Researcher: This site on bacterial hypoxanthine phosphoribosyltransferase poses a chemical problem: how does a binder grip helix, strand and loop where charged and polar side chains are interspersed with hydrophobic ones?

The target sequence is: MKEIESILYTEEVIKEKCYELGKKISEDYSGELLVVGILKGAVPFMAELIKRIDLPIIIDFMDVSSYEGTTTSGEVRILKDLEFRVEGRDVLIVEDIIDTGLTLSYLTEVIKKRGAKSVEICSMLTKPKRRKVYVNAKYVGFEIDDKFVVGYGMDYNEKYRNLPYVGILSESVYK

The starting 66-residue minibinder is: SMTPEEIKAFILELAAKAAELDNKQMADFLDFLEELLKENTDEDTKAFIAVQLKLVRSDAEYRMAQ

In silico complex, binder last:
Amino acid sequence: MKEIESILYTEEVIKEKCYELGKKISEDYSGELLVVGILKGAVPFMAELIKRIDLPIIIDFMDVSSYEGTTTSGEVRILKDLEFRVEGRDVLIVEDIIDTGLTLSYLTEVIKKRGAKSVEICSMLTKPKRRKVYVNAKYVGFEIDDKFVVGYGMDYNEKYRNLPYVGILSESVYK
Amino acid sequence: SMTPEEIKAFILELAAKAAELDNKQMADFLDFLEELLKENTDEDTKAFIAVQLKLVRSDAEYRMAQ
Repeated sequence: MKEIESILYTEEVIKEKCYELGKKISEDYSGELLVVGILKGAVPFMAELIKRIDLPIIIDFMDVSSYEGTTTSGEVRILKDLEFRVEGRDVLIVEDIIDTGLTLSYLTEVIKKRGAKSVEICSMLTKPKRRKVYVNAKYVGFEIDDKFVVGYGMDYNEKYRNLPYVGILSESVYK
Repeated sequence: SMTPEEIKAFILELAAKAAELDNKQMADFLDFLEELLKENTDEDTKAFIAVQLKLVRSDAEYRMAQ
């Protein structure tokens, strides 16, 4: 049985979207932009996106996980924090997908409190039906229904990240 | 009047479209959340609204400073 039920977005479609997003980002900022990828899923999308941003950029990364405490839901544990300070900088957070919004709402507030000049979000995908909290994403590639997607950095059990497309994972794999 | 589930769903629907809201629509959203918080006695619903209100207010203040 084919593990990938269907291809939702091909490599070419994603590339075209990155051209559009990169143009919008380039038009919206006038100086240096700190681009922060959220590991590991955002890596392929960020790699394509940043080549389309016609501004001086600095890239950095954060690695986060769900908080594993007994009393907290929606908080994140920062496993790898930023190398660069955000004070006075324009910051663009890059993510593969927004579903609940919990991670990004938390990180956005953290970066604001650290004194960033501005904080915006660019996400390849969004699942608005999965939202649990308010989050403002200024740059969004595609809005999707509540489907289980993999590829282009997105995984199931660390598999499928290297697929050059966004595919819908067959229910037989995860149910 | 709306049920708790209807309140949460409506708030999250608007929240998912936050990037499309202009400053007046954001102010209206804040007013709406504040009114809902005052009207509700259900503690779970009030806690949910309070979280959203904090985040929306933070974003609205951010937009105004730009």

Modeller: All structures and binding outcomes here are computed, not measured. Each mutant is compared with the parent, the best design so far. Residues numbered above 100 are the target's, and the others are the binder's.

Researcher: What does D59Y do in binder helix 3?

Modeller: Asp59 lies against target Tyr134 and hydrogen-bonds to it and Asn136. Predicted binding is greatly reduced, with no reliable placement of the binder. Tyrosine is probably too large to reproduce the short carboxylate's bonds.

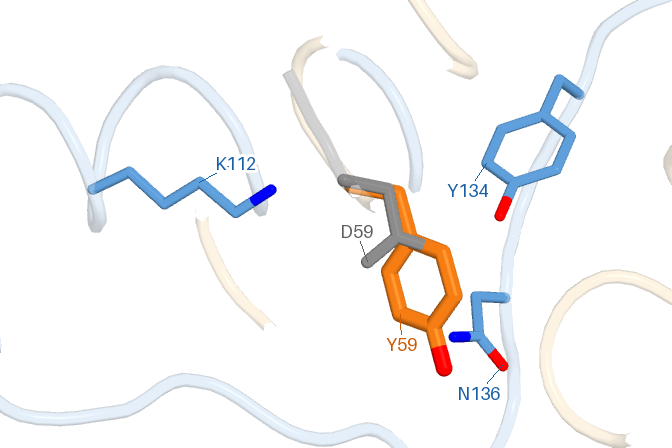
D59Y, overlaid on the parent's pose near Lys112, Tyr134 and Asn136, with the old side chain gray, the new one orange and target residues blue. Each close-up shows one of several predicted models, with close polar atoms joined by dashes; the discussion ignores those that don't recur across predictions.

Researcher: And M26A with R63L?

Modeller: Met26 in helix 2 grazes Tyr134, while Arg63 in helix 3 grazes Tyr134 and Asn136. The mutant ranks far worse and has no dependable pose. Such light contacts don't explain the loss, and neither mutation can be singled out.

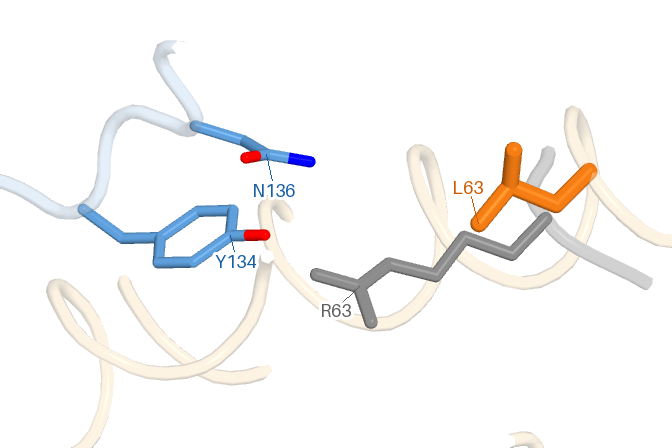
R63L beside target Tyr134 and Asn136.

Researcher: What about L55F, also in helix 3?

Modeller: Leu55 rests against Ser105, Glu109 and Tyr134. Predicted binding is reduced. Phenylalanine keeps those partners, and Gln52 and Tyr62 even gain hydrogen bonds to the target backbone, so the contacts leave the decline unexplained.

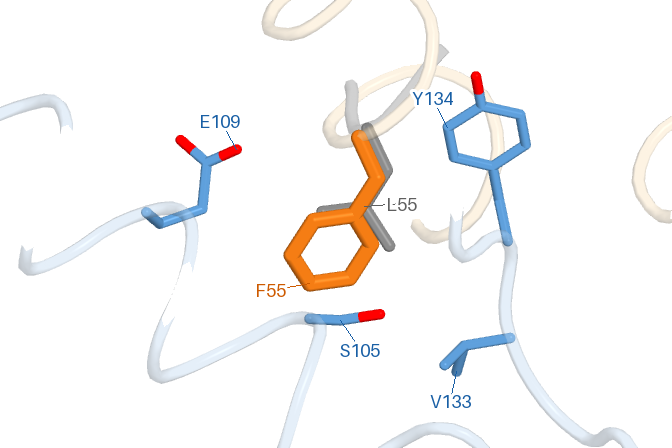
L55F among target Ser105, Glu109 and Tyr134.

Researcher: How does L12S with Q52D fare?

Modeller: Leu12 in helix 1 lies along Arg131, Lys132 and Val133, and Gln52 in helix 3 hydrogen-bonds to the Tyr134 backbone. The pair ranks far worse, with no convincing complex. Both side chains shorten, so either could lose its hold on this loop.

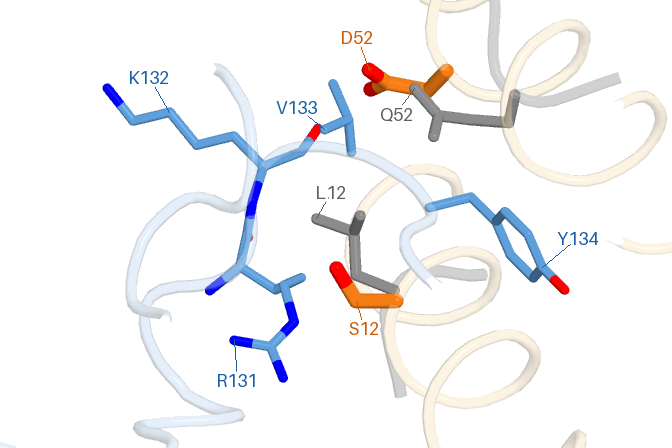
L12S and Q52D, overlaid on the parent's pose beside target Arg131 through Tyr134.

Researcher: And L12V alone?

Modeller: This trims the leucine lying along Arg131 to Val133. Predicted binding is essentially unchanged, and the parent stays. Valine meets Pro128 and Arg131, while Tyr134 gains binder Ile11 and Leu14 as neighbours and loses Phe29. The rearranged packing may compensate for the smaller side chain.

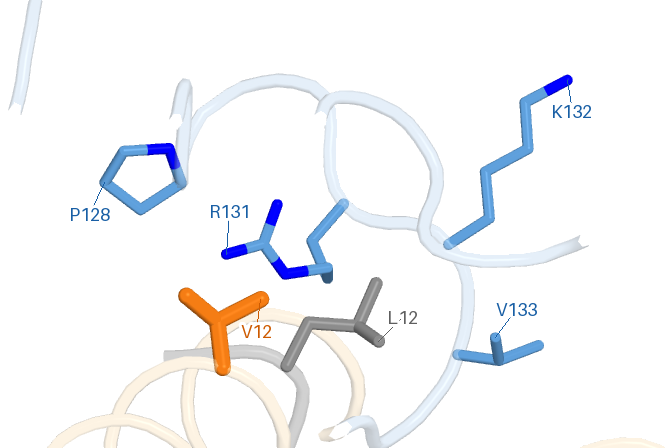
L12V near target Pro128, Arg131, Lys132 and Val133.

Researcher: What happens with L55I?

Modeller: The leucine touching Ser105, Glu109 and Tyr134 becomes its isomer. Predicted binding is sharply reduced, and the pose is uncertain. Together with L55F, this suggests that leucine's shape matters beyond its hydrophobicity. Isoleucine branches closer to the backbone and may fit poorly.

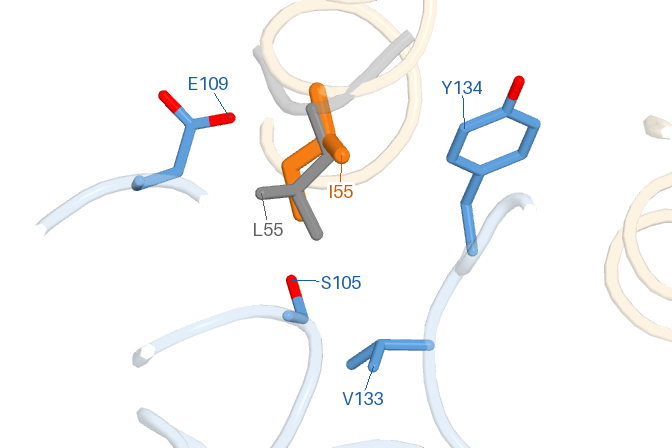
L55I beside target Ser105, Glu109 and Tyr134.

Researcher: How about A15Y in helix 1?

Modeller: Ala15 sets its methyl group against Tyr134. This mutant ranks far worse and cannot be placed with confidence. There is probably too little room for an added ring.

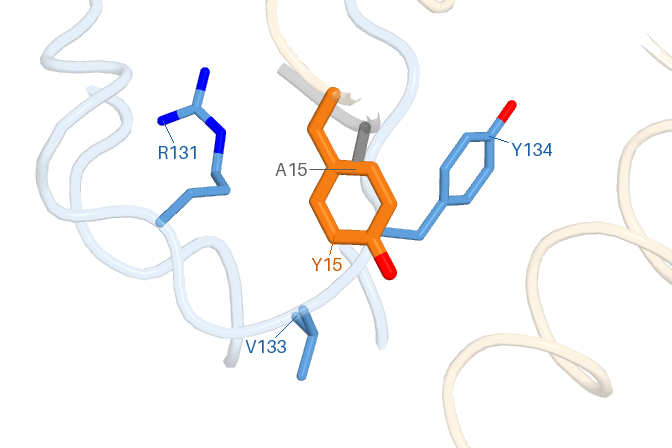
A15Y facing target Arg131, Val133 and Tyr134.

Researcher: What does Y62V change?

Modeller: Tyr62 in helix 3 covers Lys112, Ser118 and Val119 and hydrogen-bonds to the Val119 backbone. Predicted binding is reduced. Valine reaches only Lys112, apparently being too short to span the patch.

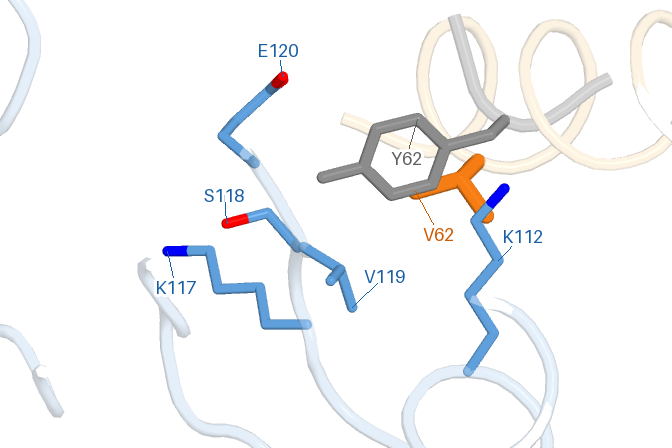
Y62V near target Lys112, Ser118 and Val119.

Researcher: And Q52L?

Modeller: Gln52 bonds to the backbone of Tyr134. With leucine, the design ranks far worse and lacks a trustworthy pose. A hydrocarbon side chain cannot make that hydrogen bond, which likely helps position the binder on the loop.

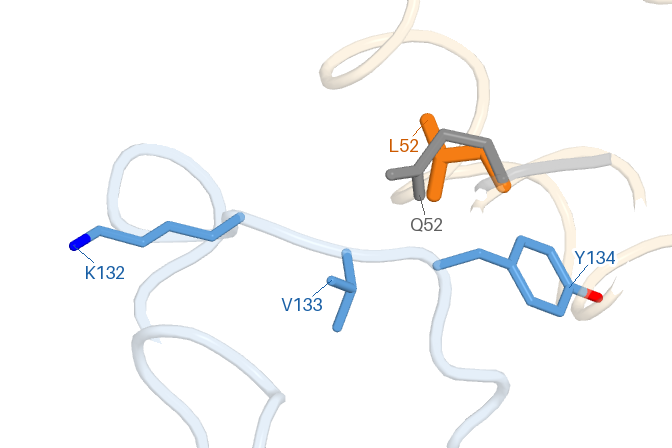
Q52L beside target Lys132, Val133 and Tyr134.

Researcher: What comes of A19S with Y62F?

Modeller: Ala19 in helix 1 bonds through its backbone to Asn136, and Tyr62 spans Lys112, Ser118 and Val119, bonding to the Val119 backbone. Predicted binding is greatly improved, and this becomes the parent. Ser19 keeps its backbone bond, while Phe62 keeps the packing without the hydrogen bond. Arg63 gains a salt bridge to Glu120, and Gln66 meets Ser118. Losing the hydroxyl may let this end of the helix settle better, but the mutations share the credit.

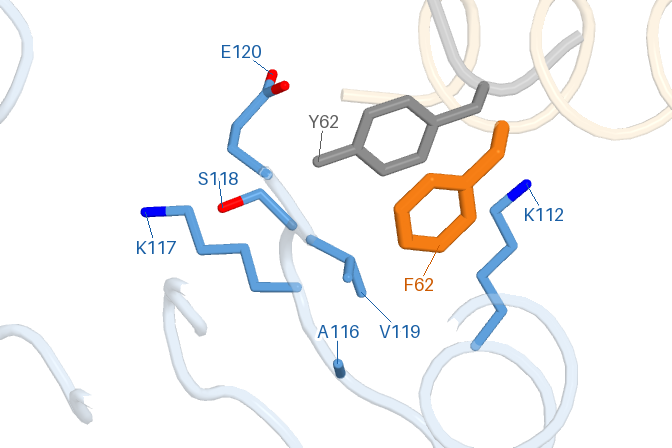
Y62F with target Lys112, Ser118, Val119 and Glu120.

Researcher: On that parent, what about A15W with A18V?

Modeller: Both helix 1 alanines touch Tyr134, and Ala18 also touches Asn136. The mutant ranks far worse. Trp15 contacts Arg131, Val133 and Tyr134, and Val18 keeps alanine's partners. Despite gains elsewhere, including an Asp59 salt bridge to Lys112, Ser19 loses Asn136, Leu12 loses Val133 and Phe29 loses Tyr134. The extra bulk plausibly shifts the binder on the loop.

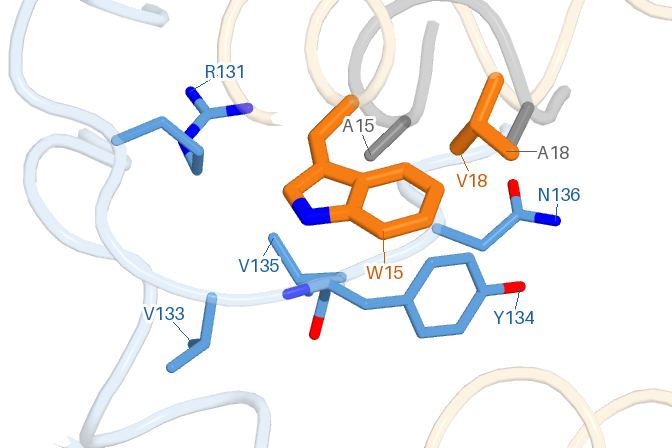
A15W and A18V near target Arg131, Val133, Tyr134 and Asn136.

Researcher: How does L12R compare?

Modeller: Leu12 still lines Arg131, Lys132 and Val133. Arginine reduces predicted binding. It retains only Arg131, although other binder residues gain contacts. A positive charge probably suits this positively charged stretch less well than leucine or valine does.

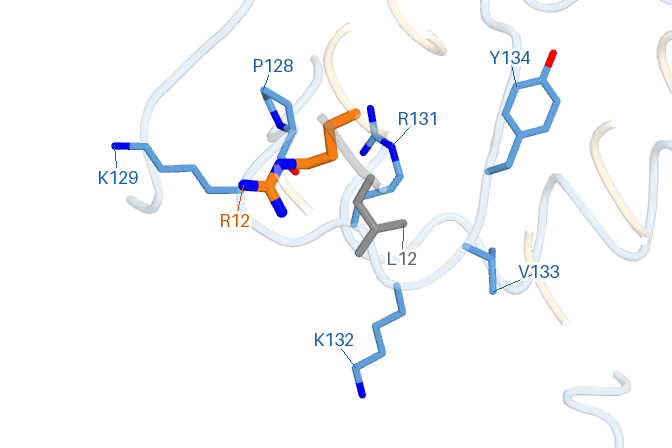
L12R alongside target Arg131, Lys132 and Val133.

Researcher: And F62M with R63T?

Modeller: Phe62 covers Lys112, Ser118 and Val119, and Arg63 pairs with Glu120. Predicted binding is strongly reduced. Methionine misses Val119, and threonine makes no lasting contact. Asp59 trades its Asn136 bond for a Lys112 salt bridge, Leu12 loses Arg131, and Gln66 loses Ser118. Removing the ring, the charge or both could be responsible.

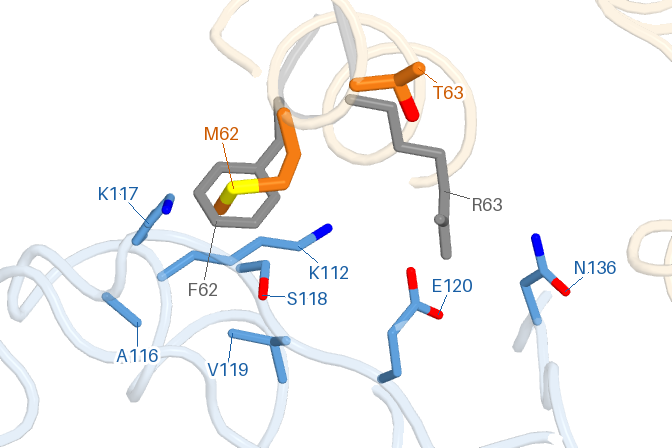
F62M and R63T near target Lys112, Ser118, Val119 and Glu120.

Researcher: What about F62S with Q66L?

Modeller: Phe62 occupies that same patch, and Gln66 in the binder's tail leans on Ser118. This pair ranks far worse. Ser62 only brushes Lys112, Leu66 scarcely reaches Lys117 and Ser118, and the Arg63 salt bridge disappears. These neighbouring contacts may depend on one another.

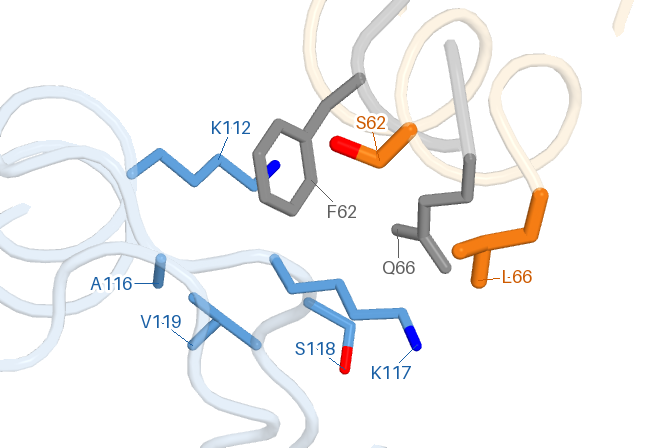
F62S and Q66L beside target Lys112, Lys117 and Ser118.

Researcher: What does A16N do?

Modeller: Ala16 in helix 1 just skims Pro128. The mutant ranks better and becomes the parent. Asparagine rests on Pro128 and hydrogen-bonds to its backbone and to Arg131. The amide seems to reach polar partners that a methyl group leaves unused.

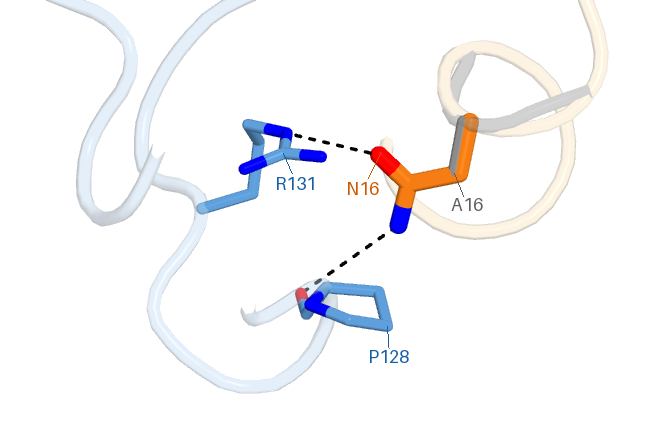
A16N with target Pro128 and Arg131.

Researcher: And A15G with F32M?

Modeller: Ala15 touches Tyr134, while Phe32 in helix 2 has no persistent target contact. Predicted binding is about unchanged, so neither mutation is kept. Glycine only grazes Tyr134 and Val135, and Met32 stays off the interface. Being small may matter more at position 15 than the methyl contact does.

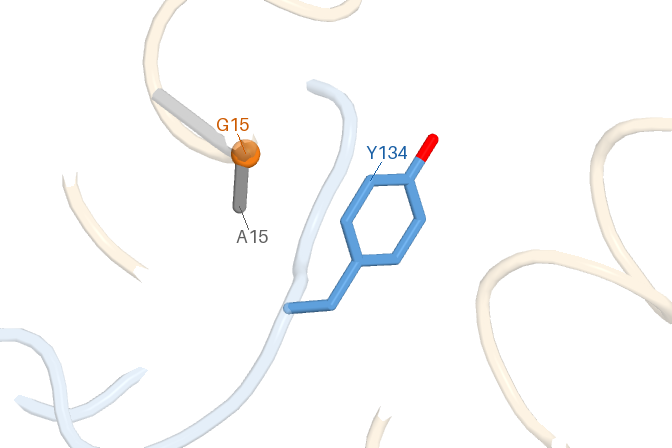
A15G next to target Tyr134.

Researcher: How does F62G with R63K rank?

Modeller: In this parent, Phe62 contacts Lys112, Lys117, Ser118 and Val119, and Arg63 pairs with Glu120. The mutant ranks worse. Glycine loses that packing, Lys63 merely brushes Asn136, and Gln66 loses a hydrogen bond to the Lys117 backbone. Positive charge alone appears insufficient to preserve the salt bridge, at least without the ring.

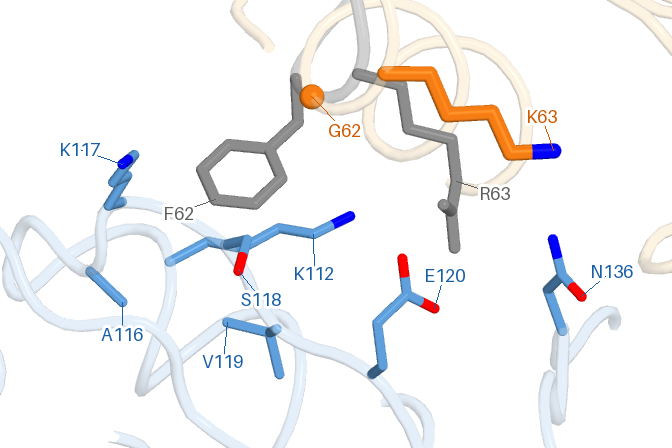
F62G and R63K near target Lys112, Lys117, Glu120 and Asn136.

Researcher: Which design is best overall?

Modeller: The one carrying A16N, A19S and Y62F, which ranks far better than the start and has a confidently predicted interface.

Its sequence is: SMTPEEIKAFILELANKASELDNKQMADFLDFLEELLKENTDEDTKAFIAVQLKLVRSDAEFRMAQ

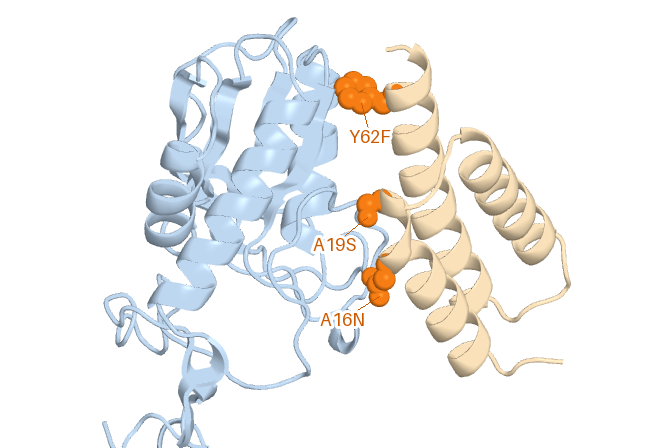
The final complex, with the target pale blue, the binder pale orange and the side chains changed by A16N, A19S and Y62F as orange spheres.

Researcher: What does this target want from a binder?

Modeller: The predictions favor surrounding target Tyr134 with binder Ala15, Ala18, Phe29, Leu55 and Val56, while Gln52 bonds to its backbone and Asp59 bonds to it and Asn136. Nearby, they favor leucine or valine at 12, asparagine at 16 for Pro128 and Arg131, and a backbone bond from 19 to Asn136. On the adjoining patch, they favor phenylalanine at 62, with Arg63 pairing with Glu120 and Gln66 against Lys117 and Ser118.

They disfavor large rings at 15 or 59, positive charge at 12, leucine at 52, isoleucine or phenylalanine at 55, and loss of the aromatic ring at 62.